Exploring replacements in a minibinder against a DUF1799 protein

The target is the DUF1799 domain-containing protein from Oceanospirillum sediminis.

Target sequence: MDVLPENWLALQIFLQCQTQWRVIAGMGGAFYQGLDYPSVDVVIRLQAPKKKRRKTFQAVQLIEQGALSRINEKN

Starting binder sequence: HLSEEDRDRISLAAVRIAWLIKVLRAPEEEAKAAAHKYAQELGREYGMNAEEIERKLSEFVEKVFQASDLSVKNLQRLFDEVFP

Computed backbone of the complex, before any changes:
């Protein structure tokens, strides 16, 4: 089975990390701060070849940025 | 005729759209609105043909909504069909 291109591999990793959001709860609801990067690092080390890790992590962060914007919009 | 660099940039937009559909269960209308938004950003930042990119990203959205297999590998395959 071929290894996914970095952006698609990053999506796969991002999907596995959906329980790892740092969240602040308050009277107005939840505010999402970002993923727990030590947890993301664990998943990347298990899923990504060494040569693809830097670019894959960068892609995870870009996907995270877009997701945070959408998740926090109603606040 | 897309450079590999431009194709990589477009693939990130497709990945973000796929996340909206797969995780947030965004309706097709919202996914296509995202396709419009990302196509405009790509045109502005990199000089790409925003209209053509939006058309193709919308085609990708349509393929995703018609697909029974939403694995990341299949989503990547659908992207390659639209952006060979």
């Amino acid at each position: 089975m071929d290894v996914l291109p970095e952006n698609w591999l990053a999506l796969q990793i991002f999907l596995q990390c959906q329980t790892q959001w740092r969240v602040i709860a308050g009277m107005g609801g939840a505010f999402y701060q970002g993923l727990d990067y030590p947890s993301v690092d664990v998943v990347i080390r298990l899923q990504a070849p060494k040569k693809k890790r830097r670019k894959t992590f960068q892609a995870v962060q870009l996907i995270e940025q877009g997701a945070l914007s959408r998740i926090n919009e109603k606040n | 005729h897309l450079s590999e660099e431009d194709r990589d940039r477009i693939s990130l937009a497709a990945v973000r759209i796929a996340w909206l559909i797969k995780v947030l269960r965004a309706p097709e209308e919202e996914a296509k609105a995202a396709a419009h938004k990302y196509a405009q950003e790509l045109g502005r930042e990199y000089g790409m043909n925003a209209e053509e990119i939006e058309r193709k990203l919308s085609e990708f959205v349509e393929k995703v909504f018609q697909a029974s297999d939403l694995s990341v590998k299949n989503l990547q395959r659908l992207f390659d069909e639209v952006f060979p």

Every structure and binding outcome here is a computed prediction, not a measurement.

1. Problem: What does L24G, at the end of the binder's first helix, do to the starting design? Solution: Predicted binding is stronger, and this mutant becomes the best design so far. The leucine rests against target R70, whereas the glycine makes a backbone hydrogen bond to it. Elsewhere, binder D8 gains a salt bridge with target K55, and binder L12 and W19 reach target N7 and L11, respectively. Glycine's flexibility may let the helix end settle more comfortably.

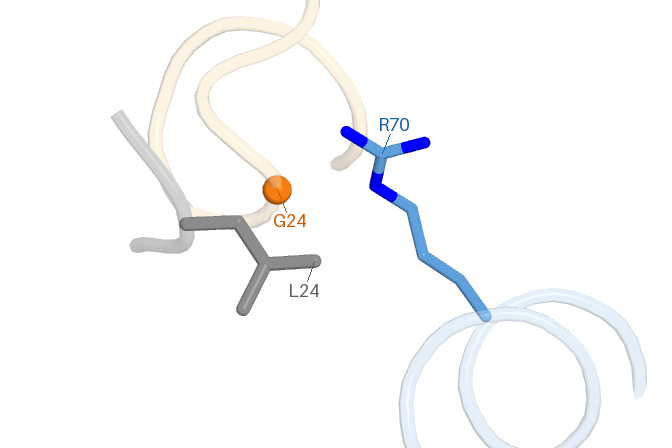
L24G beside target R70, with the old side chain in gray, the new one in orange and target residues in blue. Throughout, dashed lines are the polar contacts of just the one model drawn; some don't hold up in repeat predictions, and the text doesn't count them.

2. Problem: With G24 in place, how does A18V/R25Q/Q76E fare? Solution: It ranks lower and is dropped. Binder V18 presses on target W8 and L11, which alanine only grazes, but binder W19 loses L11. Binder Q25 gives up a faint contact with target R70, while E76 keeps the glutamine's neighbors. Crowding by valine is possible, though no replacement is isolated.

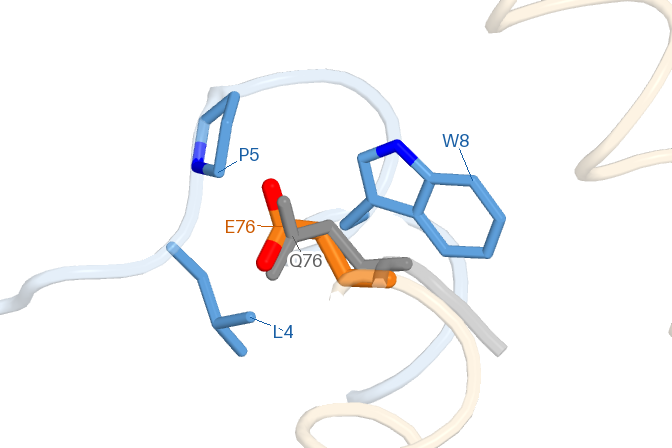
Q76E with target L4, P5 and W8.

3. Problem: Is A26W/E30Y/Q76K expected to help or hurt? Solution: It is expected to hurt. Binder W26 lies against target R70, but Y30 cannot maintain the glutamate's salt bridge to that arginine. Binder K76 loses target L4, and target W8 trades its contact with binder F60 for one with S11. The missing charge pair is a plausible cause, although the three replacements cannot be separated.

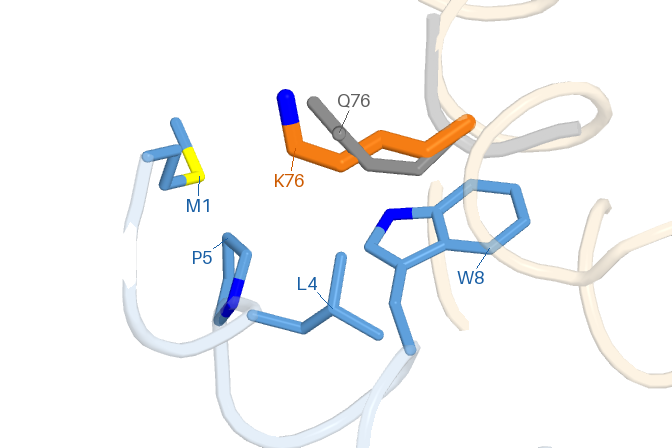
Q76K near target M1, L4, P5 and W8.

4. Problem: What follows from A14I/R16Q/E30L? Solution: A large predicted loss follows. Binder I14 meets target W8, as alanine does. However, binder Q16 lacks the arginine's hydrogen bond to the backbone of target L62, and binder L30 has no charge to pair with target R70. Binder G24 also loses its hydrogen bond, while W19 and F60 lose nonpolar contacts. Removing several polar links at once probably contributes.

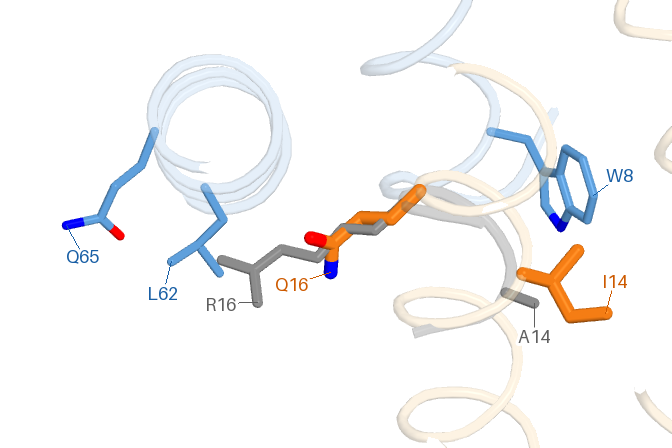
R16Q and A14I with target W8, L62 and Q65.

5. Problem: How does W19G/E29D/Q76E compare with the best design so far? Solution: It ranks higher, so all three replacements join G24 in the design carried forward. The binder's bulky W19 lies against target L11, F14, A67 and R70, while glycine only skims the surface. Three other contacts appear: binder L12 with target A59, binder R16 with target I63, and binder A18 with target L11. This suggests that removing the ring lets the whole helix sit closer. Binder D29 has no stable target partner, and E76 retains target P5 and W8, but this mutant alone cannot assign the credit.

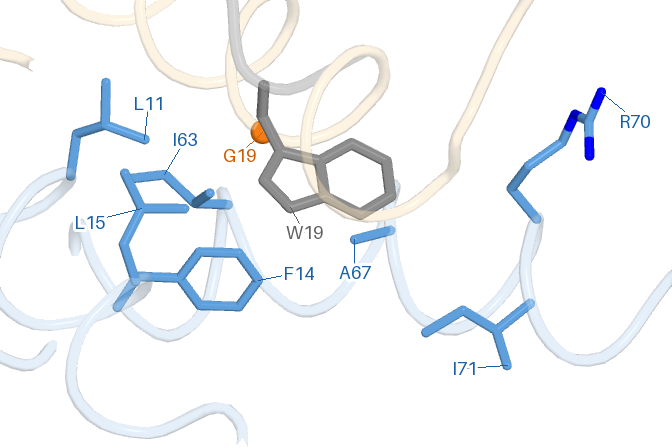
W19G among target L11, F14, I63, A67 and R70.

6. Problem: What does A18S/G24S/R25E do to this new design? Solution: Predicted binding is about the same, and the replacements are not kept. Binder S18 still touches target L11. Binder S24 makes backbone hydrogen bonds to target R70 and K74, and binder E25 forms a salt bridge with K74. Such polar contacts may only repay the cost of displacing water.

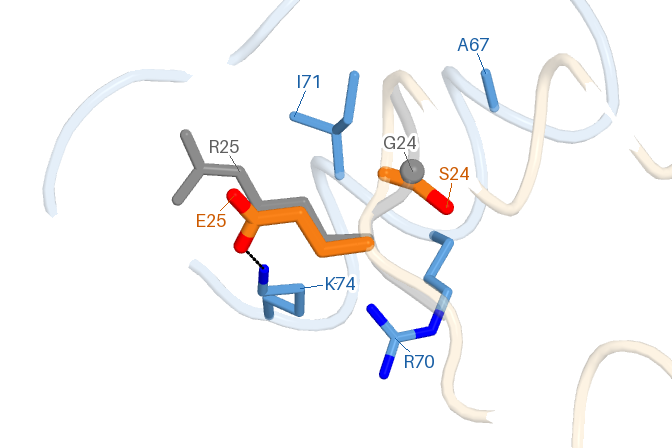
G24S and R25E beside target A67, R70, I71 and K74.

7. Problem: How does the calculation treat V23L? Solution: It disfavors the replacement. The binder's valine sits against target F14, Q18 and A67, whereas leucine leaves A67 and reaches target W21 and I71. Meanwhile, binder A18 and L20 lose target L11 and R70, respectively. Leucine branches farther from the backbone, a shape that may nudge the helix out of position.

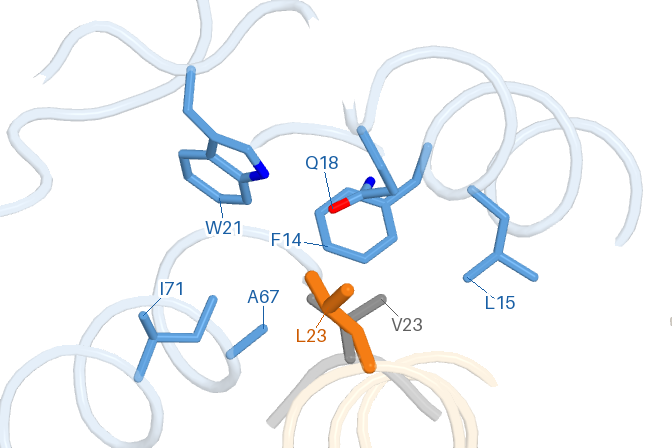
V23L among target F14, Q18, W21, A67 and I71.

8. Problem: Where does L12N/V23F/E30G rank? Solution: It ranks far lower. Binder N12 hydrogen-bonds to target N7 but gives up target A59 and L62. Binder F23 spreads onto target W21, Y32 and I71, and E30G removes the salt bridge with target R70. The broken bridge, the bulky ring and a glycine that could weaken the second helix are all candidate causes.

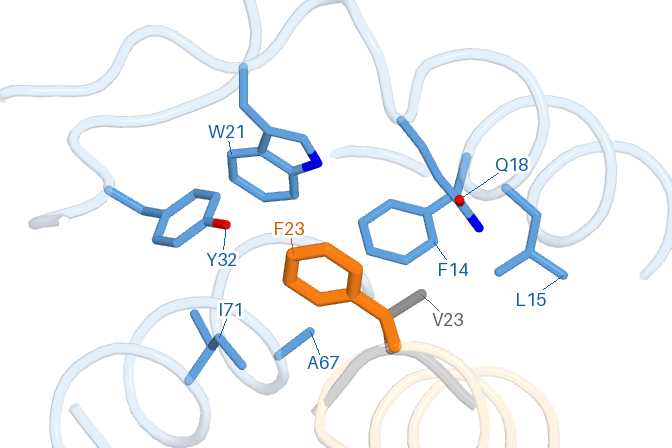
V23F with target F14, W21, Y32, A67 and I71.

9. Problem: What is the effect of D8Q/V15K/E76K? Solution: Predicted binding is weaker. Binder positions 8 and 11 lose their hydrogen bonds to target N7, and binder K76 loses target P5. Binder K15 bonds to the backbone of N7, but brings a charge among the target's nonpolar W8, L11 and I63. Both that mismatch and the disrupted hydrogen bonds may be costly.

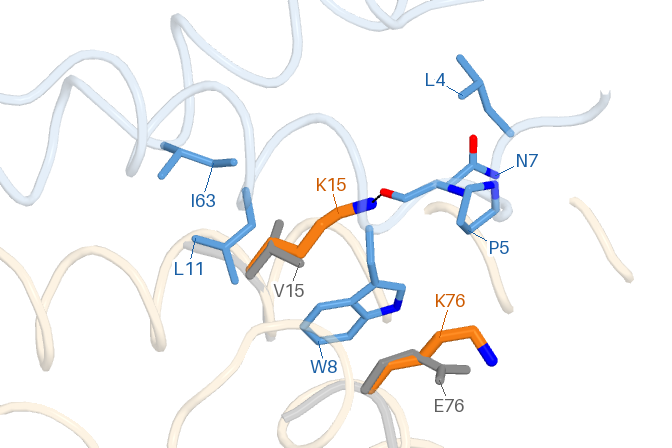
V15K and E76K with target P5, N7, W8, L11 and I63.

10. Problem: Does R16V/V23F/V72L change predicted binding? Solution: Yes, predicted binding is much weaker. Binder V16 retains target L62 and I63, and binder F23 again extends to target W21 and I71. Binder L72 loses target L4 and W8, while binder A14 and A18 come away from target W8 and L11. The larger side chains at 23 and 72 may hold the surfaces apart, though neither is tested alone here.

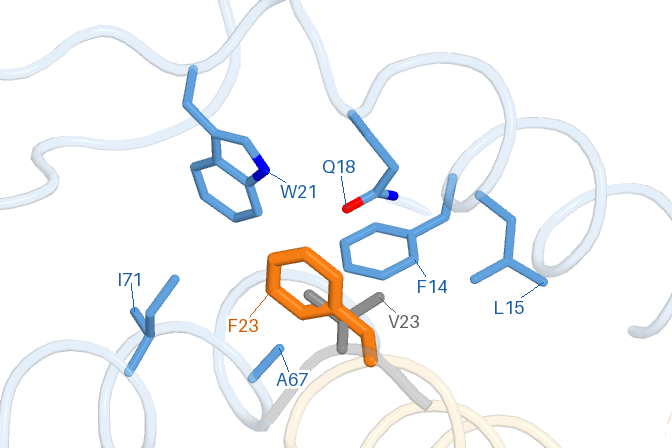
V23F beside target F14, Q18, W21, A67 and I71.

11. Problem: What happens when E76Q restores the original glutamine? Solution: The ranking hardly moves, and E76 stays. Either side chain lies against target P5 and W8, and binder L75 now also touches W8. The charge appears unimportant, so the gain in mutant 5 probably comes from its other replacements.

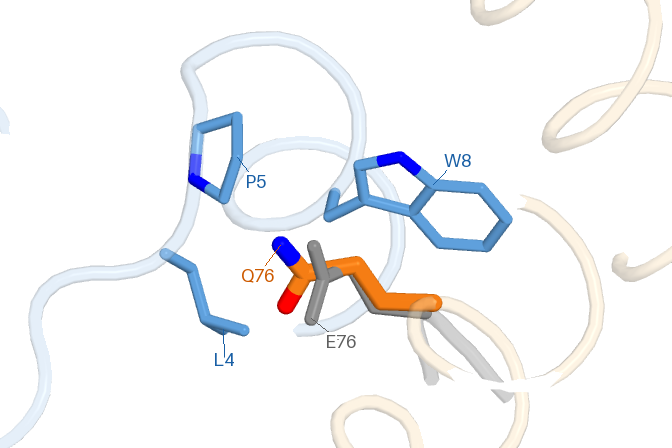
E76Q next to target L4, P5 and W8.

12. Problem: How does V23I fare? Solution: It ranks about level with the best design so far, which keeps V23. Isoleucine preserves the contacts with target F14, Q18 and A67 and adds target L15 and I71. Like valine, and unlike leucine, it branches at the beta carbon, next to the backbone. That shape seems to matter more than extra reach.

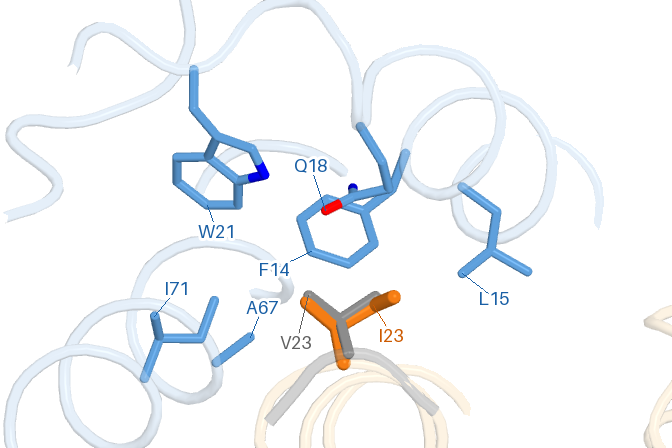
V23I among target F14, L15, Q18, A67 and I71.

13. Problem: What does V23M do at the same position? Solution: It brings a predicted loss. Methionine keeps target F14 and Q18 but loses A67, with nothing in return. Being hydrophobic is apparently insufficient, and an unbranched chain may fail to fill the space near the backbone that valine and isoleucine occupy.

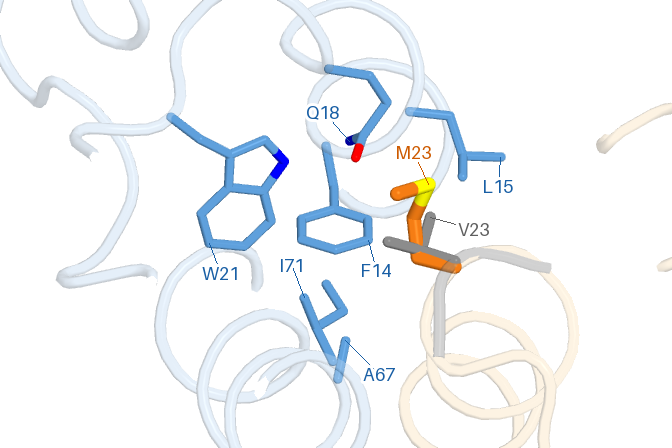
V23M with target F14, Q18 and A67.

14. Problem: What comes of F60Y, in the binder's third helix? Solution: The calculation shows no clear preference, and F60 remains. Both rings contact target W8, and the added hydroxyl finds no new target partner. Either aromatic side chain seems adequate.

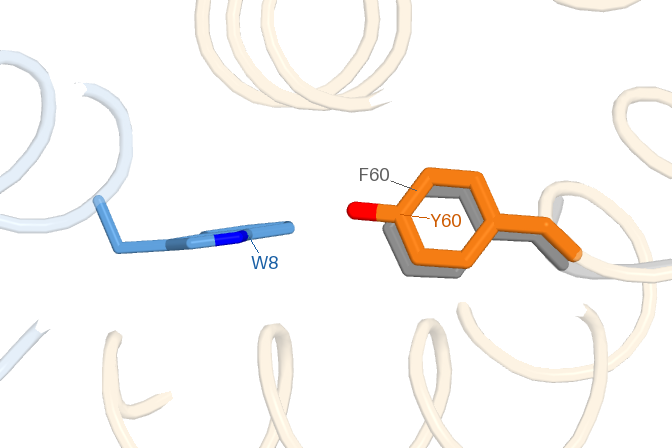
F60Y beside target W8.

15. Problem: How does the loop replacement R25G affect the design? Solution: Predicted binding is essentially unchanged, so R25 stays. The arginine only brushes target R70, whereas glycine makes a backbone hydrogen bond to it, and binder K73 gains target L4. The contacts do not explain why these additions bring no benefit.

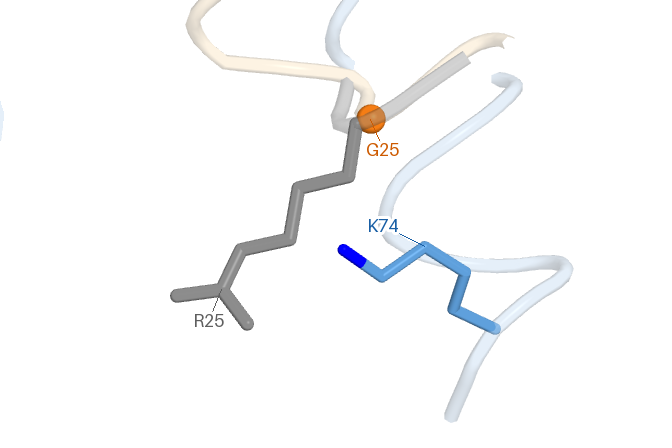
R25G near target K74.

16. Problem: Does K73V, in the binder's fourth helix, make a difference? Solution: It is expected neither to help nor to hurt, and is not adopted. Lysine grazes target D2 and L4, and valine grazes only L4. A position this peripheral probably contributes little with either residue.

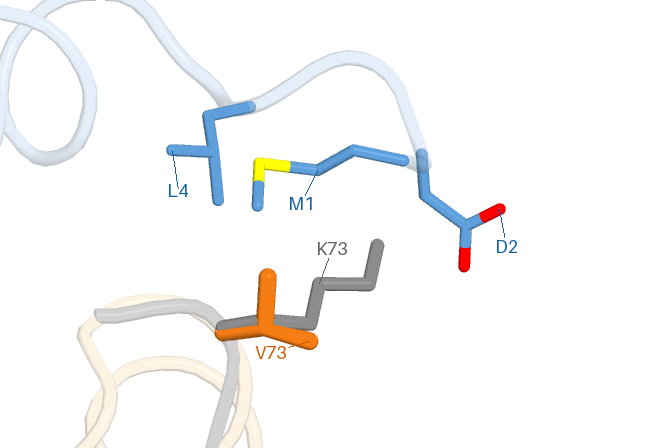
K73V with target M1, D2 and L4.

17. Problem: What is the outcome of G19W/G24M/S68G? Solution: The mutant is disfavored by the calculation. Binder W19 covers target F14, A67, R70 and I71, but binder L12 loses target A59, and binder R16 loses target L62 and I63. Binder M24 touches R70 without the backbone hydrogen bond, and binder position 68 stays off the interface. This roughly reverses mutants 1 and 5, supporting the inference that bulk at 19, 24 or both hinders seating of the helix.

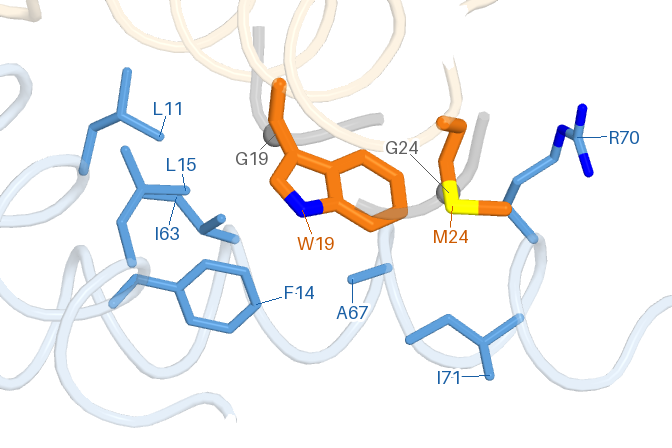
G19W and G24M among target F14, I63, A67, R70 and I71.

18. Problem: What does shortening a side chain with L12A do? Solution: The rank stays about the same, and L12 is retained. Leucine contacts target N7, A59 and L62, while alanine scarcely reaches N7. Those contacts therefore look dispensable, which suggests that losing A59 and L62 is not the main trouble in mutant 8.

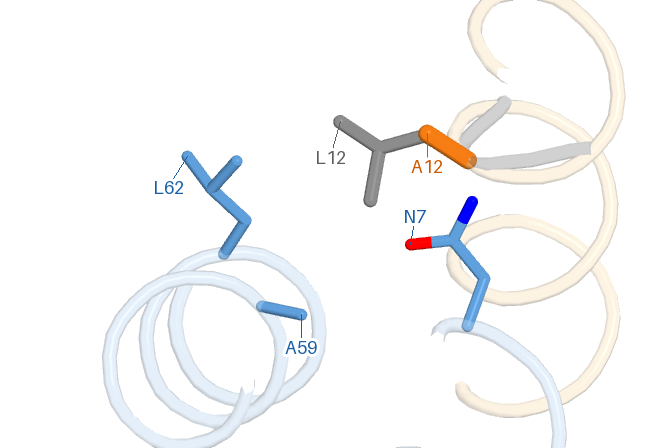
L12A beside target N7, A59 and L62.

19. Problem: How does E76S compare with the best design so far? Solution: There is no clear predicted gain or loss, so E76 stays. Serine keeps target W8 and loses target P5, while binder L75 picks up W8. The position appears to accept neutral or acidic polar residues of different lengths.

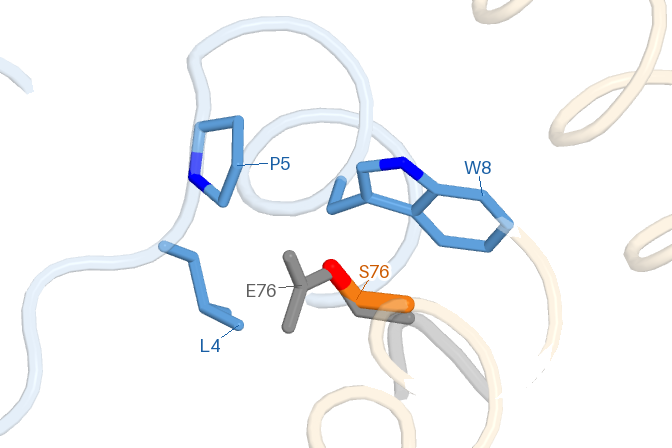
E76S with target L4, P5 and W8.

The best design overall is mutant 5, which carries W19G/L24G/E29D/Q76E. It ranks far higher than the starting design, and its interface is predicted with confidence.

Final binder sequence: HLSEEDRDRISLAAVRIAGLIKVGRAPEDEAKAAAHKYAQELGREYGMNAEEIERKLSEFVEKVFQASDLSVKNLERLFDEVFP

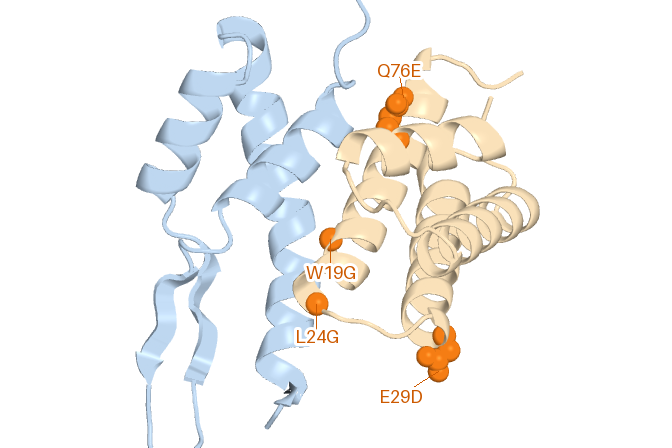
The final complex, with the target in pale blue, the binder in pale orange and side chains that differ from the start as orange spheres.

Against this target, the predictions favor a closely seated first helix. Binder D8 and S11 offer hydrogen bonds to target N7, and the compact, nonpolar A14, V15 and A18 cover the target patch of W8, L11 and I63. Binder F60, V72 and F79 complete the hydrophobic surroundings of W8, and an acidic residue at binder position 30 pairs with target R70. The calculation also prefers glycine at binder position 24, probably minimal bulk at 19, and beta-branched valine or isoleucine at 23. Binder positions 12, 25, 73 and 76 allow some variation, and 60 accepts tyrosine.

The predictions disfavor leucine or methionine at binder position 23. Other things to avoid, on the less certain evidence of combined replacements, are phenylalanine at 23, large residues at 19 and 24, lysine at 15 or 76, leucine at 72, and removal of D8, R16 or E30. Extra contacts from one side chain appear to count for less than the fit of the helix as a whole.